User: The target is a bacterial pyridoxamine 5'-phosphate oxidase family protein.

Target sequence: MMNLENYFTETKGTGIIASANREGEVNTAIFSRPHIAADGTMVFIMGDNRTHANLQANPHASFLFMEAAPGYRGSRFYLTKIAEEENDELVRELCRRCKEVNNPDSMRKRYVVYFYINKQLPLIGTEE

Starting minibinder sequence: QSSSSIILPINYSGKSFEEIAEILVEQLRRARREGIEVDPPILRAARFHAKDGNPELEKVLKE

Co-folded model of the target and the binder:
Amino acid sequence: MMNLENYFTETKGTGIIASANREGEVNTAIFSRPHIAADGTMVFIMGDNRTHANLQANPHASFLFMEAAPGYRGSRFYLTKIAEEENDELVRELCRRCKEVNNPDSMRKRYVVYFYINKQLPLIGTEE
Amino acid sequence: QSSSSIILPINYSGKSFEEIAEILVEQLRRARREGIEVDPPILRAARFHAKDGNPELEKVLKE
Repeated sequence: MMNLENYFTETKGTGIIASANREGEVNTAIFSRPHIAADGTMVFIMGDNRTHANLQANPHASFLFMEAAPGYRGSRFYLTKIAEEENDELVRELCRRCKEVNNPDSMRKRYVVYFYINKQLPLIGTEE
Repeated sequence: QSSSSIILPINYSGKSFEEIAEILVEQLRRARREGIEVDPPILRAARFHAKDGNPELEKVLKE
């Protein structure tokens, strides 16, 4: 059946990452649909933003994805950052599929951030 | 759980970066001891933590 990489490639929607600093102050931000690497990690491209700063001290995050269809369809993902890299070629390759809000000629740093998926739950419904 | 090379019984929730690194060392050594392949995301994490200056992980990765 459809795997997560195909799901995010084919399904439009709104994605929100929640992160927190060391003290537990929460931030939410909108992100483009992630990529799923061959090793199964969920991958986001991030600039120098509050989300990235939070993740330097606290590797845990939540990703809420709401499909652009009626009925509150989508998923919640419990994530832990396990790796990141600065890799301009990979950023350009990944962004080629989706036009990101980031300026392609931006002088801003961009990070490829890898998350382990601890758990996936439906957007609405069971906690298990 | 997947049986062969996928050994992720560990929820990383609530773990610090240092605690995650300790878990990675344990999993790499367990895999070697038990003769099983290491799950790919564990390898990515281990390489990242080793590059970030974790000498124990650097050593285990070369074994």

Model: Every structure and every effect on binding described here comes from computation, not from an experiment.

User: What does L8I do? The binder's L8 sits in a loop, against the target's Y116.

Model: The variant is expected to bind about as well as the starting sequence, which remains the parent. I8 makes no lasting contact with the target, so the leucine's touch on Y116 probably contributes little.

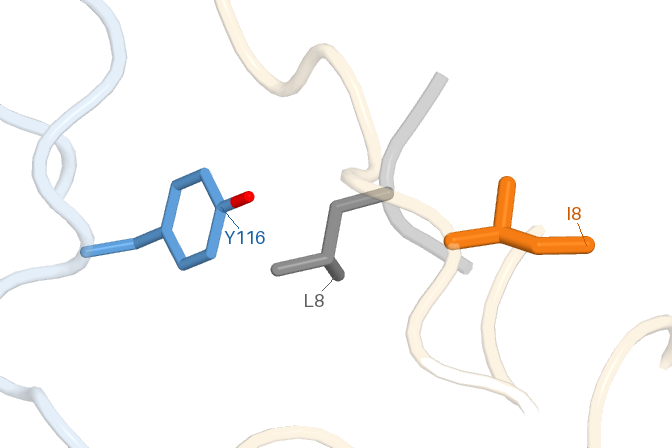
L8I beside the target's Y116, with the old side chain in gray, the new one in orange and target residues in blue. Dashes in these pictures mark polar contacts in a single prediction; the text follows the consensus of the predictions, so the two can differ.

User: What about A45P, in the binder's second helix, where alanine rests on the target's I82?

Model: This is expected to be a weaker binder, and it is dropped. No reliable bound arrangement emerges. Proline lacks the backbone NH that a helix uses for hydrogen bonding, so it may distort this part of the binding surface.

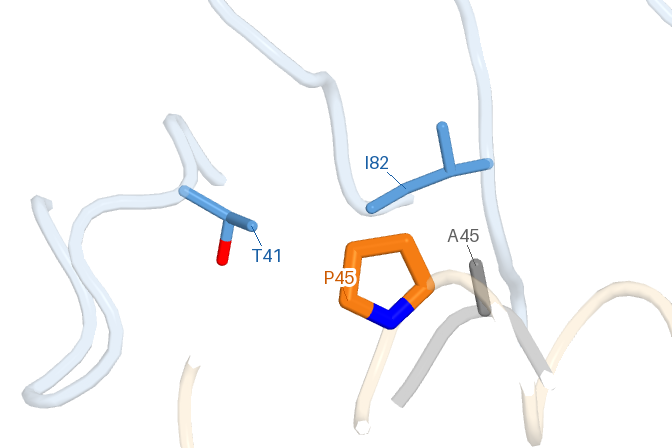
A45P overlaid on the parent's pose, with the target's T41 and I82.

User: I20, in the first helix, only grazes the target's P59 and T80. How does I20V fare?

Model: Predicted binding is essentially unchanged, so the parent stays. V20 has no persistent target contact, and the binder shifts. Its N11 gains a hydrogen bond to the target's H60, while the binder's Y12, K15 and F17 lose contacts with Y116, H60 and P59, respectively. These changes may roughly cancel.

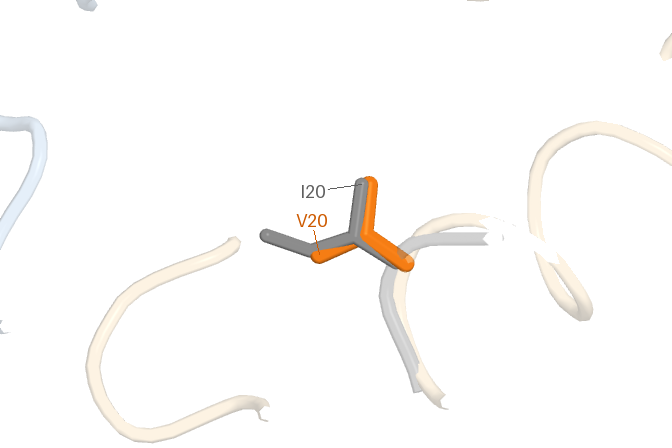
I20V with the old binder overlaid on the new pose, and no target residue near enough to show.

User: And P41T? That proline, in the second helix, lies against the target's D39.

Model: The variant is expected to be a much stronger binder and becomes the parent sequence. The threonine keeps the D39 contact and also reaches the target's T41 and Y116. Elsewhere, the binder's F17 picks up the target's N58, and I20 settles against P59. Threonine's branched side chain probably fills this spot better, and removing proline may let the helix seat more comfortably.

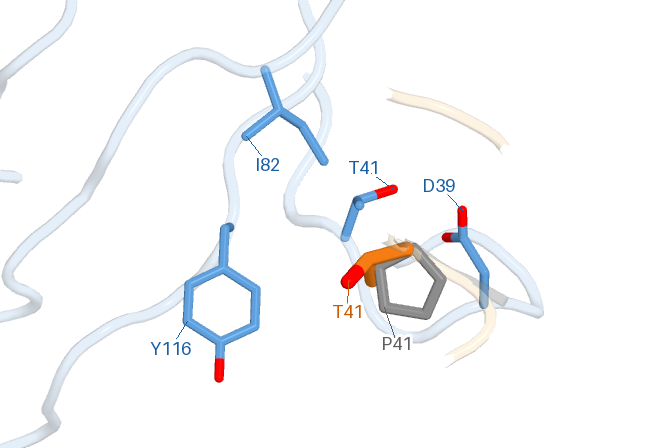
P41T among the target's D39, T41, I82 and Y116.

User: Further along that helix, F48 touches the target's A83 and E84. What happens with F48W?

Model: A stronger binder is predicted, and the mutation is carried forward. W48 extends across the target's strand from K81 through E84 and forms a hydrogen bond with the E84 backbone. The larger ring likely helps by covering more of the strand, and it offers an NH that phenylalanine lacks.

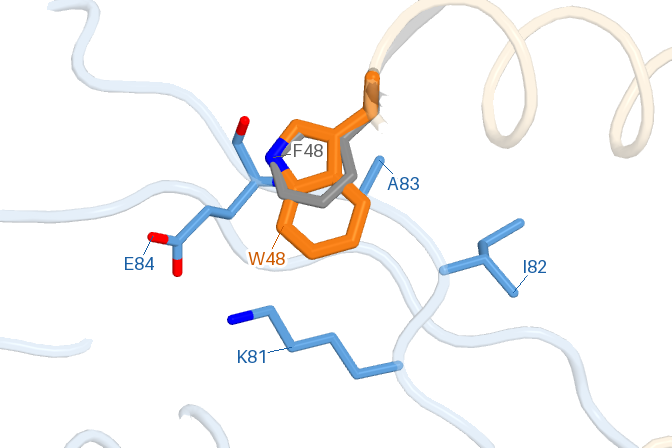
F48W along the target's K81, I82, A83 and E84.

User: The binder's loop residue Y12 now lies on the target's T80, I82 and Y116. What does Y12R do?

Model: It is expected to make a far weaker binder, so tyrosine stays. The variant has no dependable docked position. A flexible, charged side chain is probably a poor substitute for a flat ring on this largely nonpolar patch.

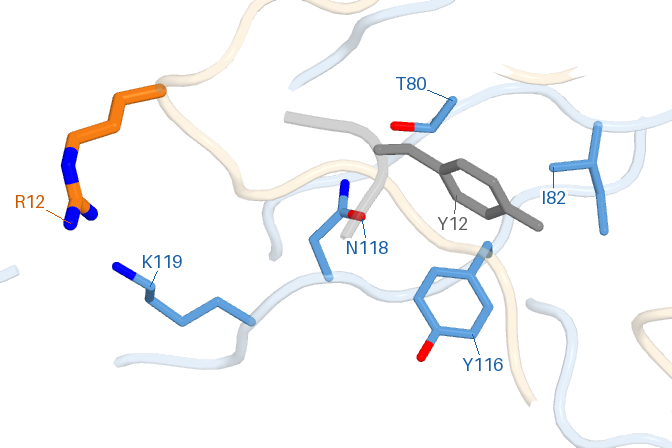
Y12R overlaid on the parent's pose, near the target's T80, I82, Y116, N118 and K119.

User: How about V38A, at a binder loop position with no regular target contact?

Model: Binding is expected to weaken, and the parent is kept. A38 makes no regular contact either, so the interface does not explain the result. Valine might support the binder's own fold just before the second helix.

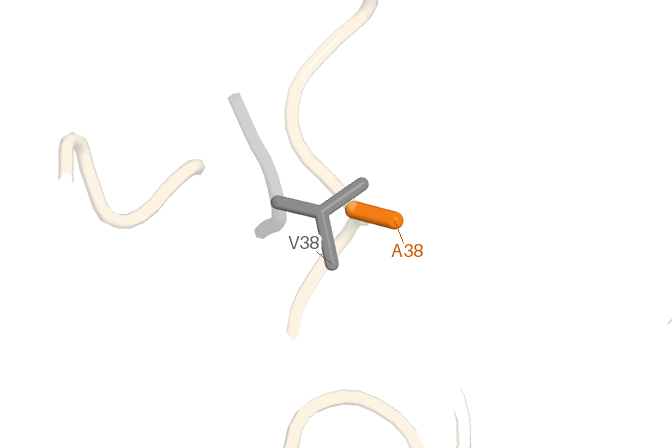
V38A, with no target residue close enough to be drawn.

User: What if A45E replaces the alanine that sits on the target's I82?

Model: The prediction is a much weaker binder, which is set aside. E45 touches I82 and A83 but brings its negative charge near the target's D39. New contacts form elsewhere, including a hydrogen bond from the binder's H49 to the I82 backbone. However, the binder's I10, Y12 and K15 lose contacts with Y116, T80 and H60, respectively. Charge repulsion and added bulk may both contribute.

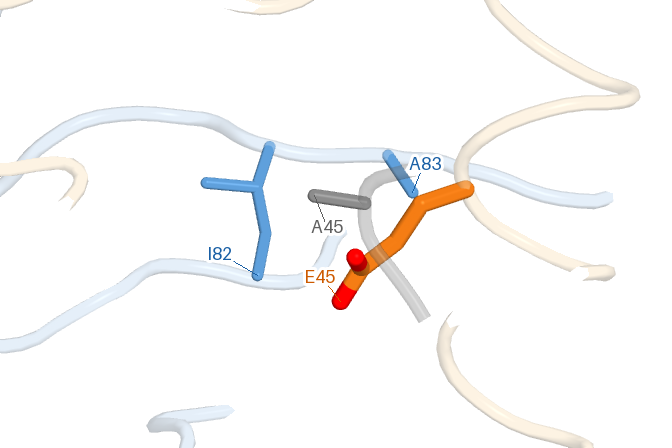
A45E next to the target's I82 and A83.

User: What about F17H+D52E+E63Q? F17, in the first helix, touches the target's Q56 through P59, while D52 in the second helix and E63 at the tail have no sustained target contact.

Model: Together they are expected to give a stronger binder, and all three enter the parent sequence. H17 still touches P59 and forms a hydrogen bond with the backbone of the target's L55. E52 and Q63 remain off the interface, and W48 loses its hydrogen bond to E84. The histidine's new bond is a plausible cause, but the mutations arrive together, so none can take the credit alone.

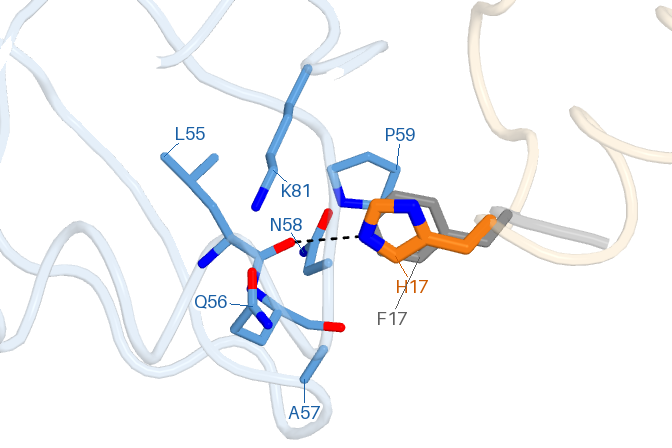
F17H near the target's L55 through P59 and K81.

User: Then what does H17L do to that histidine's contacts with L55 and P59?

Model: This variant is expected to be a weaker binder, so H17 is retained. Leucine keeps the P59 contact, but its side chain cannot hydrogen bond to L55. That suggests the polar ring offers something that nonpolar packing alone does not.

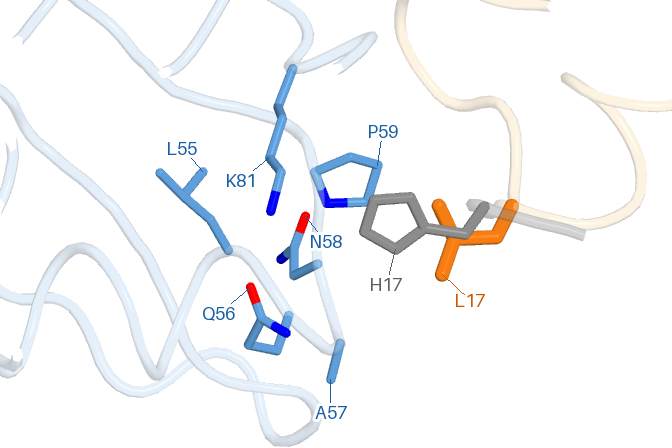
H17L near the target's L55 through P59 and K81.

User: How does A45I fare, putting isoleucine where alanine meets the target's I82?

Model: A far weaker binder is expected, and alanine stays. I45 reaches I82, A83 and Y114, but the binder moves. Its T41 gains contacts with the target's A37 and Y114, while its own D39 approaches the target's D39, pairing like charges. The hydrogen bonds to H60 and L55 disappear, as does Y12's contact with T80. Since uncharged isoleucine and charged glutamate both fare badly, limited room is the likely shared problem.

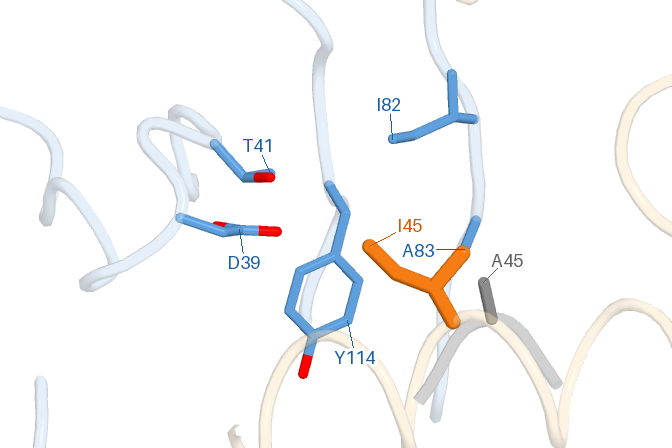
A45I with the old binder overlaid on the new pose, beside the target's D39, T41, I82, A83 and Y114.

User: And R32K, at a first-helix position that makes no consistent contact with the target?

Model: The variant is expected to be neither a stronger nor a weaker binder, leaving the parent as it is. K32 also stays clear of the target and keeps the positive charge, which probably explains the tolerance.

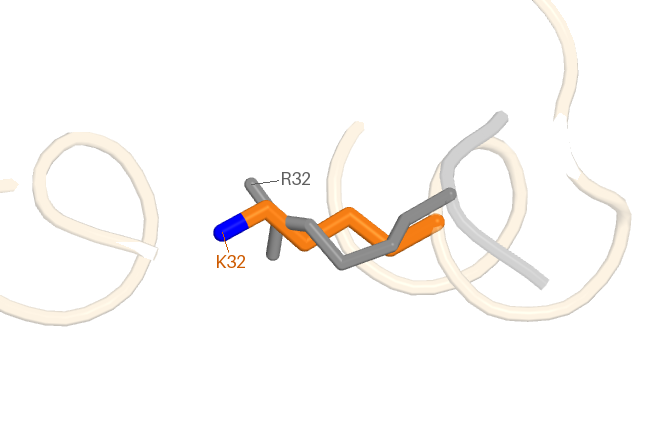
R32K, with no target residue within drawing distance.

User: What does Y12D do, in place of the ring that lies on the target's T80, I82 and Y116?

Model: Predicted binding falls sharply, and the mutation is not kept. D12 only brushes the target's Y78 and N118. The binder's I10 gains a backbone hydrogen bond to N118, but P40 loses the target's D39, and the T41 residues of the two chains separate. With either charge faring poorly here, the patch seems to need tyrosine's broad, uncharged surface.

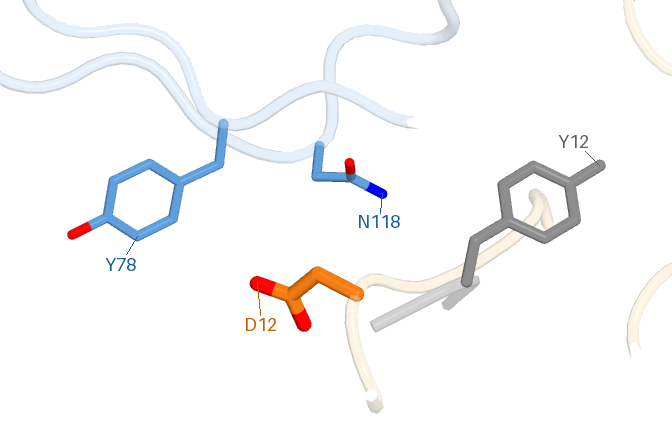
Y12D with the old binder overlaid on the new pose, near the target's Y78 and N118.

User: Consider S16I+R44N+W48L. The binder's loop residue S16 skims the target's P59, and W48 covers K81 through E84. R44, in the second helix, forms a salt bridge with the target's D39, touches A83 and Y114, and hydrogen bonds to Y114.

Model: This combination is expected to be a much weaker binder and is discarded. It yields no convincing bound structure. Asparagine cannot form the salt bridge and leucine offers less surface than tryptophan. Either could matter, but their effects cannot be separated from each other or from S16I.

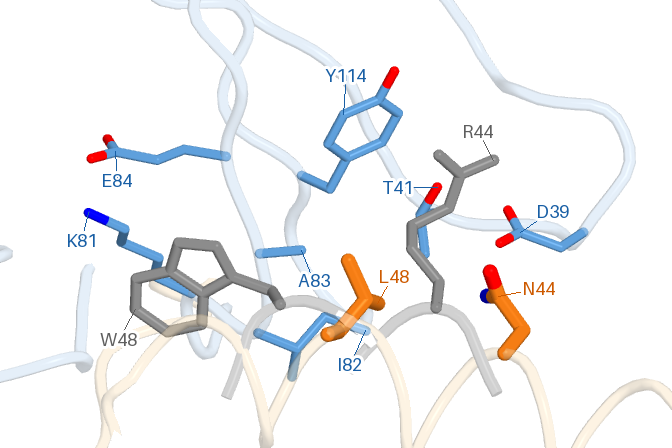
R44N and W48L overlaid on the parent's pose, with the target's D39, T41, K81 through E84 and Y114.

User: What about S5I+S13A+D39S, all in binder loops? S13 lightly touches the target's H60, and the other two have no stable target contact.

Model: The result is a weaker predicted binder, so the parent stands. A13 grazes H60, T80 and N118, while I5 and S39 stay off the target. The binder's P40 and T41 lose their contacts with the target's D39 and T41, respectively. Aspartate often caps the start of a helix, so D39S might unsettle those neighbors, though no variant tests it alone.

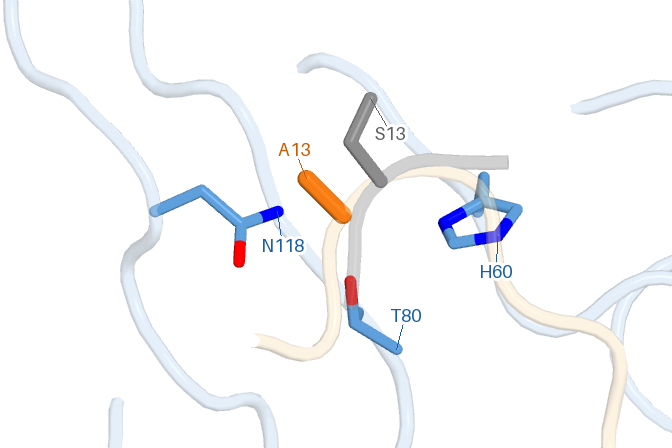
S13A near the target's H60, T80 and N118.

User: The binder's loop residue I10 leans on the target's Y116. How does I10M do?

Model: It is expected to be a comparable binder, and the parent is unchanged. M10 makes only glancing contact with Y116, and the binder's P40 loses the target's D39. Neither contact seems decisive by itself.

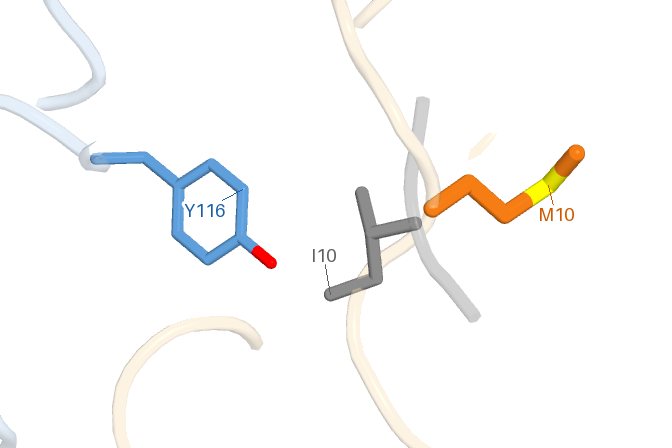
I10M beside the target's Y116.

User: And R44F, replacing the arginine that engages the target's D39, A83 and Y114?

Model: This variant is expected to be a far weaker binder and is not adopted. No trustworthy complex is predicted. Phenylalanine can supply neither the salt bridge to D39 nor the hydrogen bond to Y114, so this site likely needs arginine's charge and reach, rather than bulk alone.

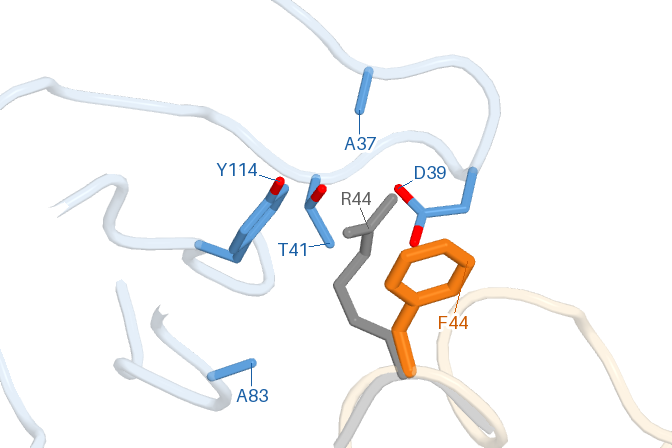
R44F overlaid on the parent's pose, with the target's A37, D39, T41, A83 and Y114.

User: Which design comes out best overall?

Model: The one carrying F17H+P41T+F48W+D52E+E63Q. It is expected to be a much stronger binder than the starting sequence, and its interface is predicted with confidence.

Final sequence: QSSSSIILPINYSGKSHEEIAEILVEQLRRARREGIEVDPTILRAARWHAKEGNPELEKVLKQ

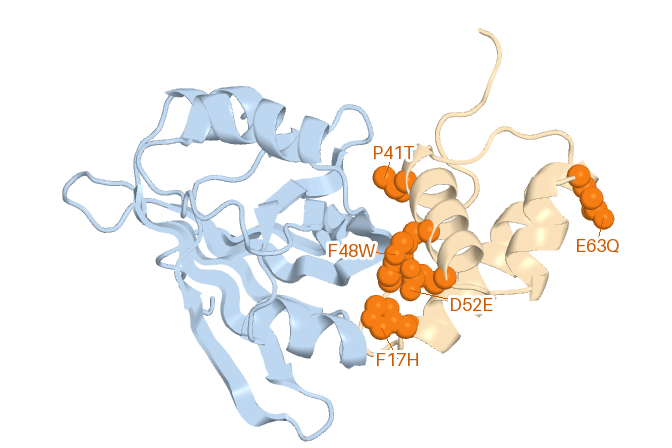
The whole final complex, with the target in pale blue, the binder in pale orange and the side chains that differ from the start as orange spheres.

User: What does this target want from a binder?

Model: The predictions favor a helix laid against the target's K81 through E84, D39 and Y114. On that helix, they favor threonine at 41 to reach the target's D39, T41 and Y116, and arginine at 44 to pair with D39 and Y114. They also favor a small alanine at 45 against I82, and a broad tryptophan at 48 across the strand.

Beyond that helix, they favor tyrosine at binder position 12 over the target's T80, I82 and Y116, and histidine over leucine at 17, where it can bond to the L55 backbone. The binder's K15 adds a backbone hydrogen bond to H60, and the hydrogen bonding is lost there in two of the much weaker predicted binders. Positions 8, 10, 20 and 32 tolerate the conservative swaps tried.

The predictions argue against a charged residue at 12, proline or bulk at 45, losing the arginine at 44, and bringing negative charge near the target's D39. They also favor keeping the binder's V38, even though it has no regular contact with the target.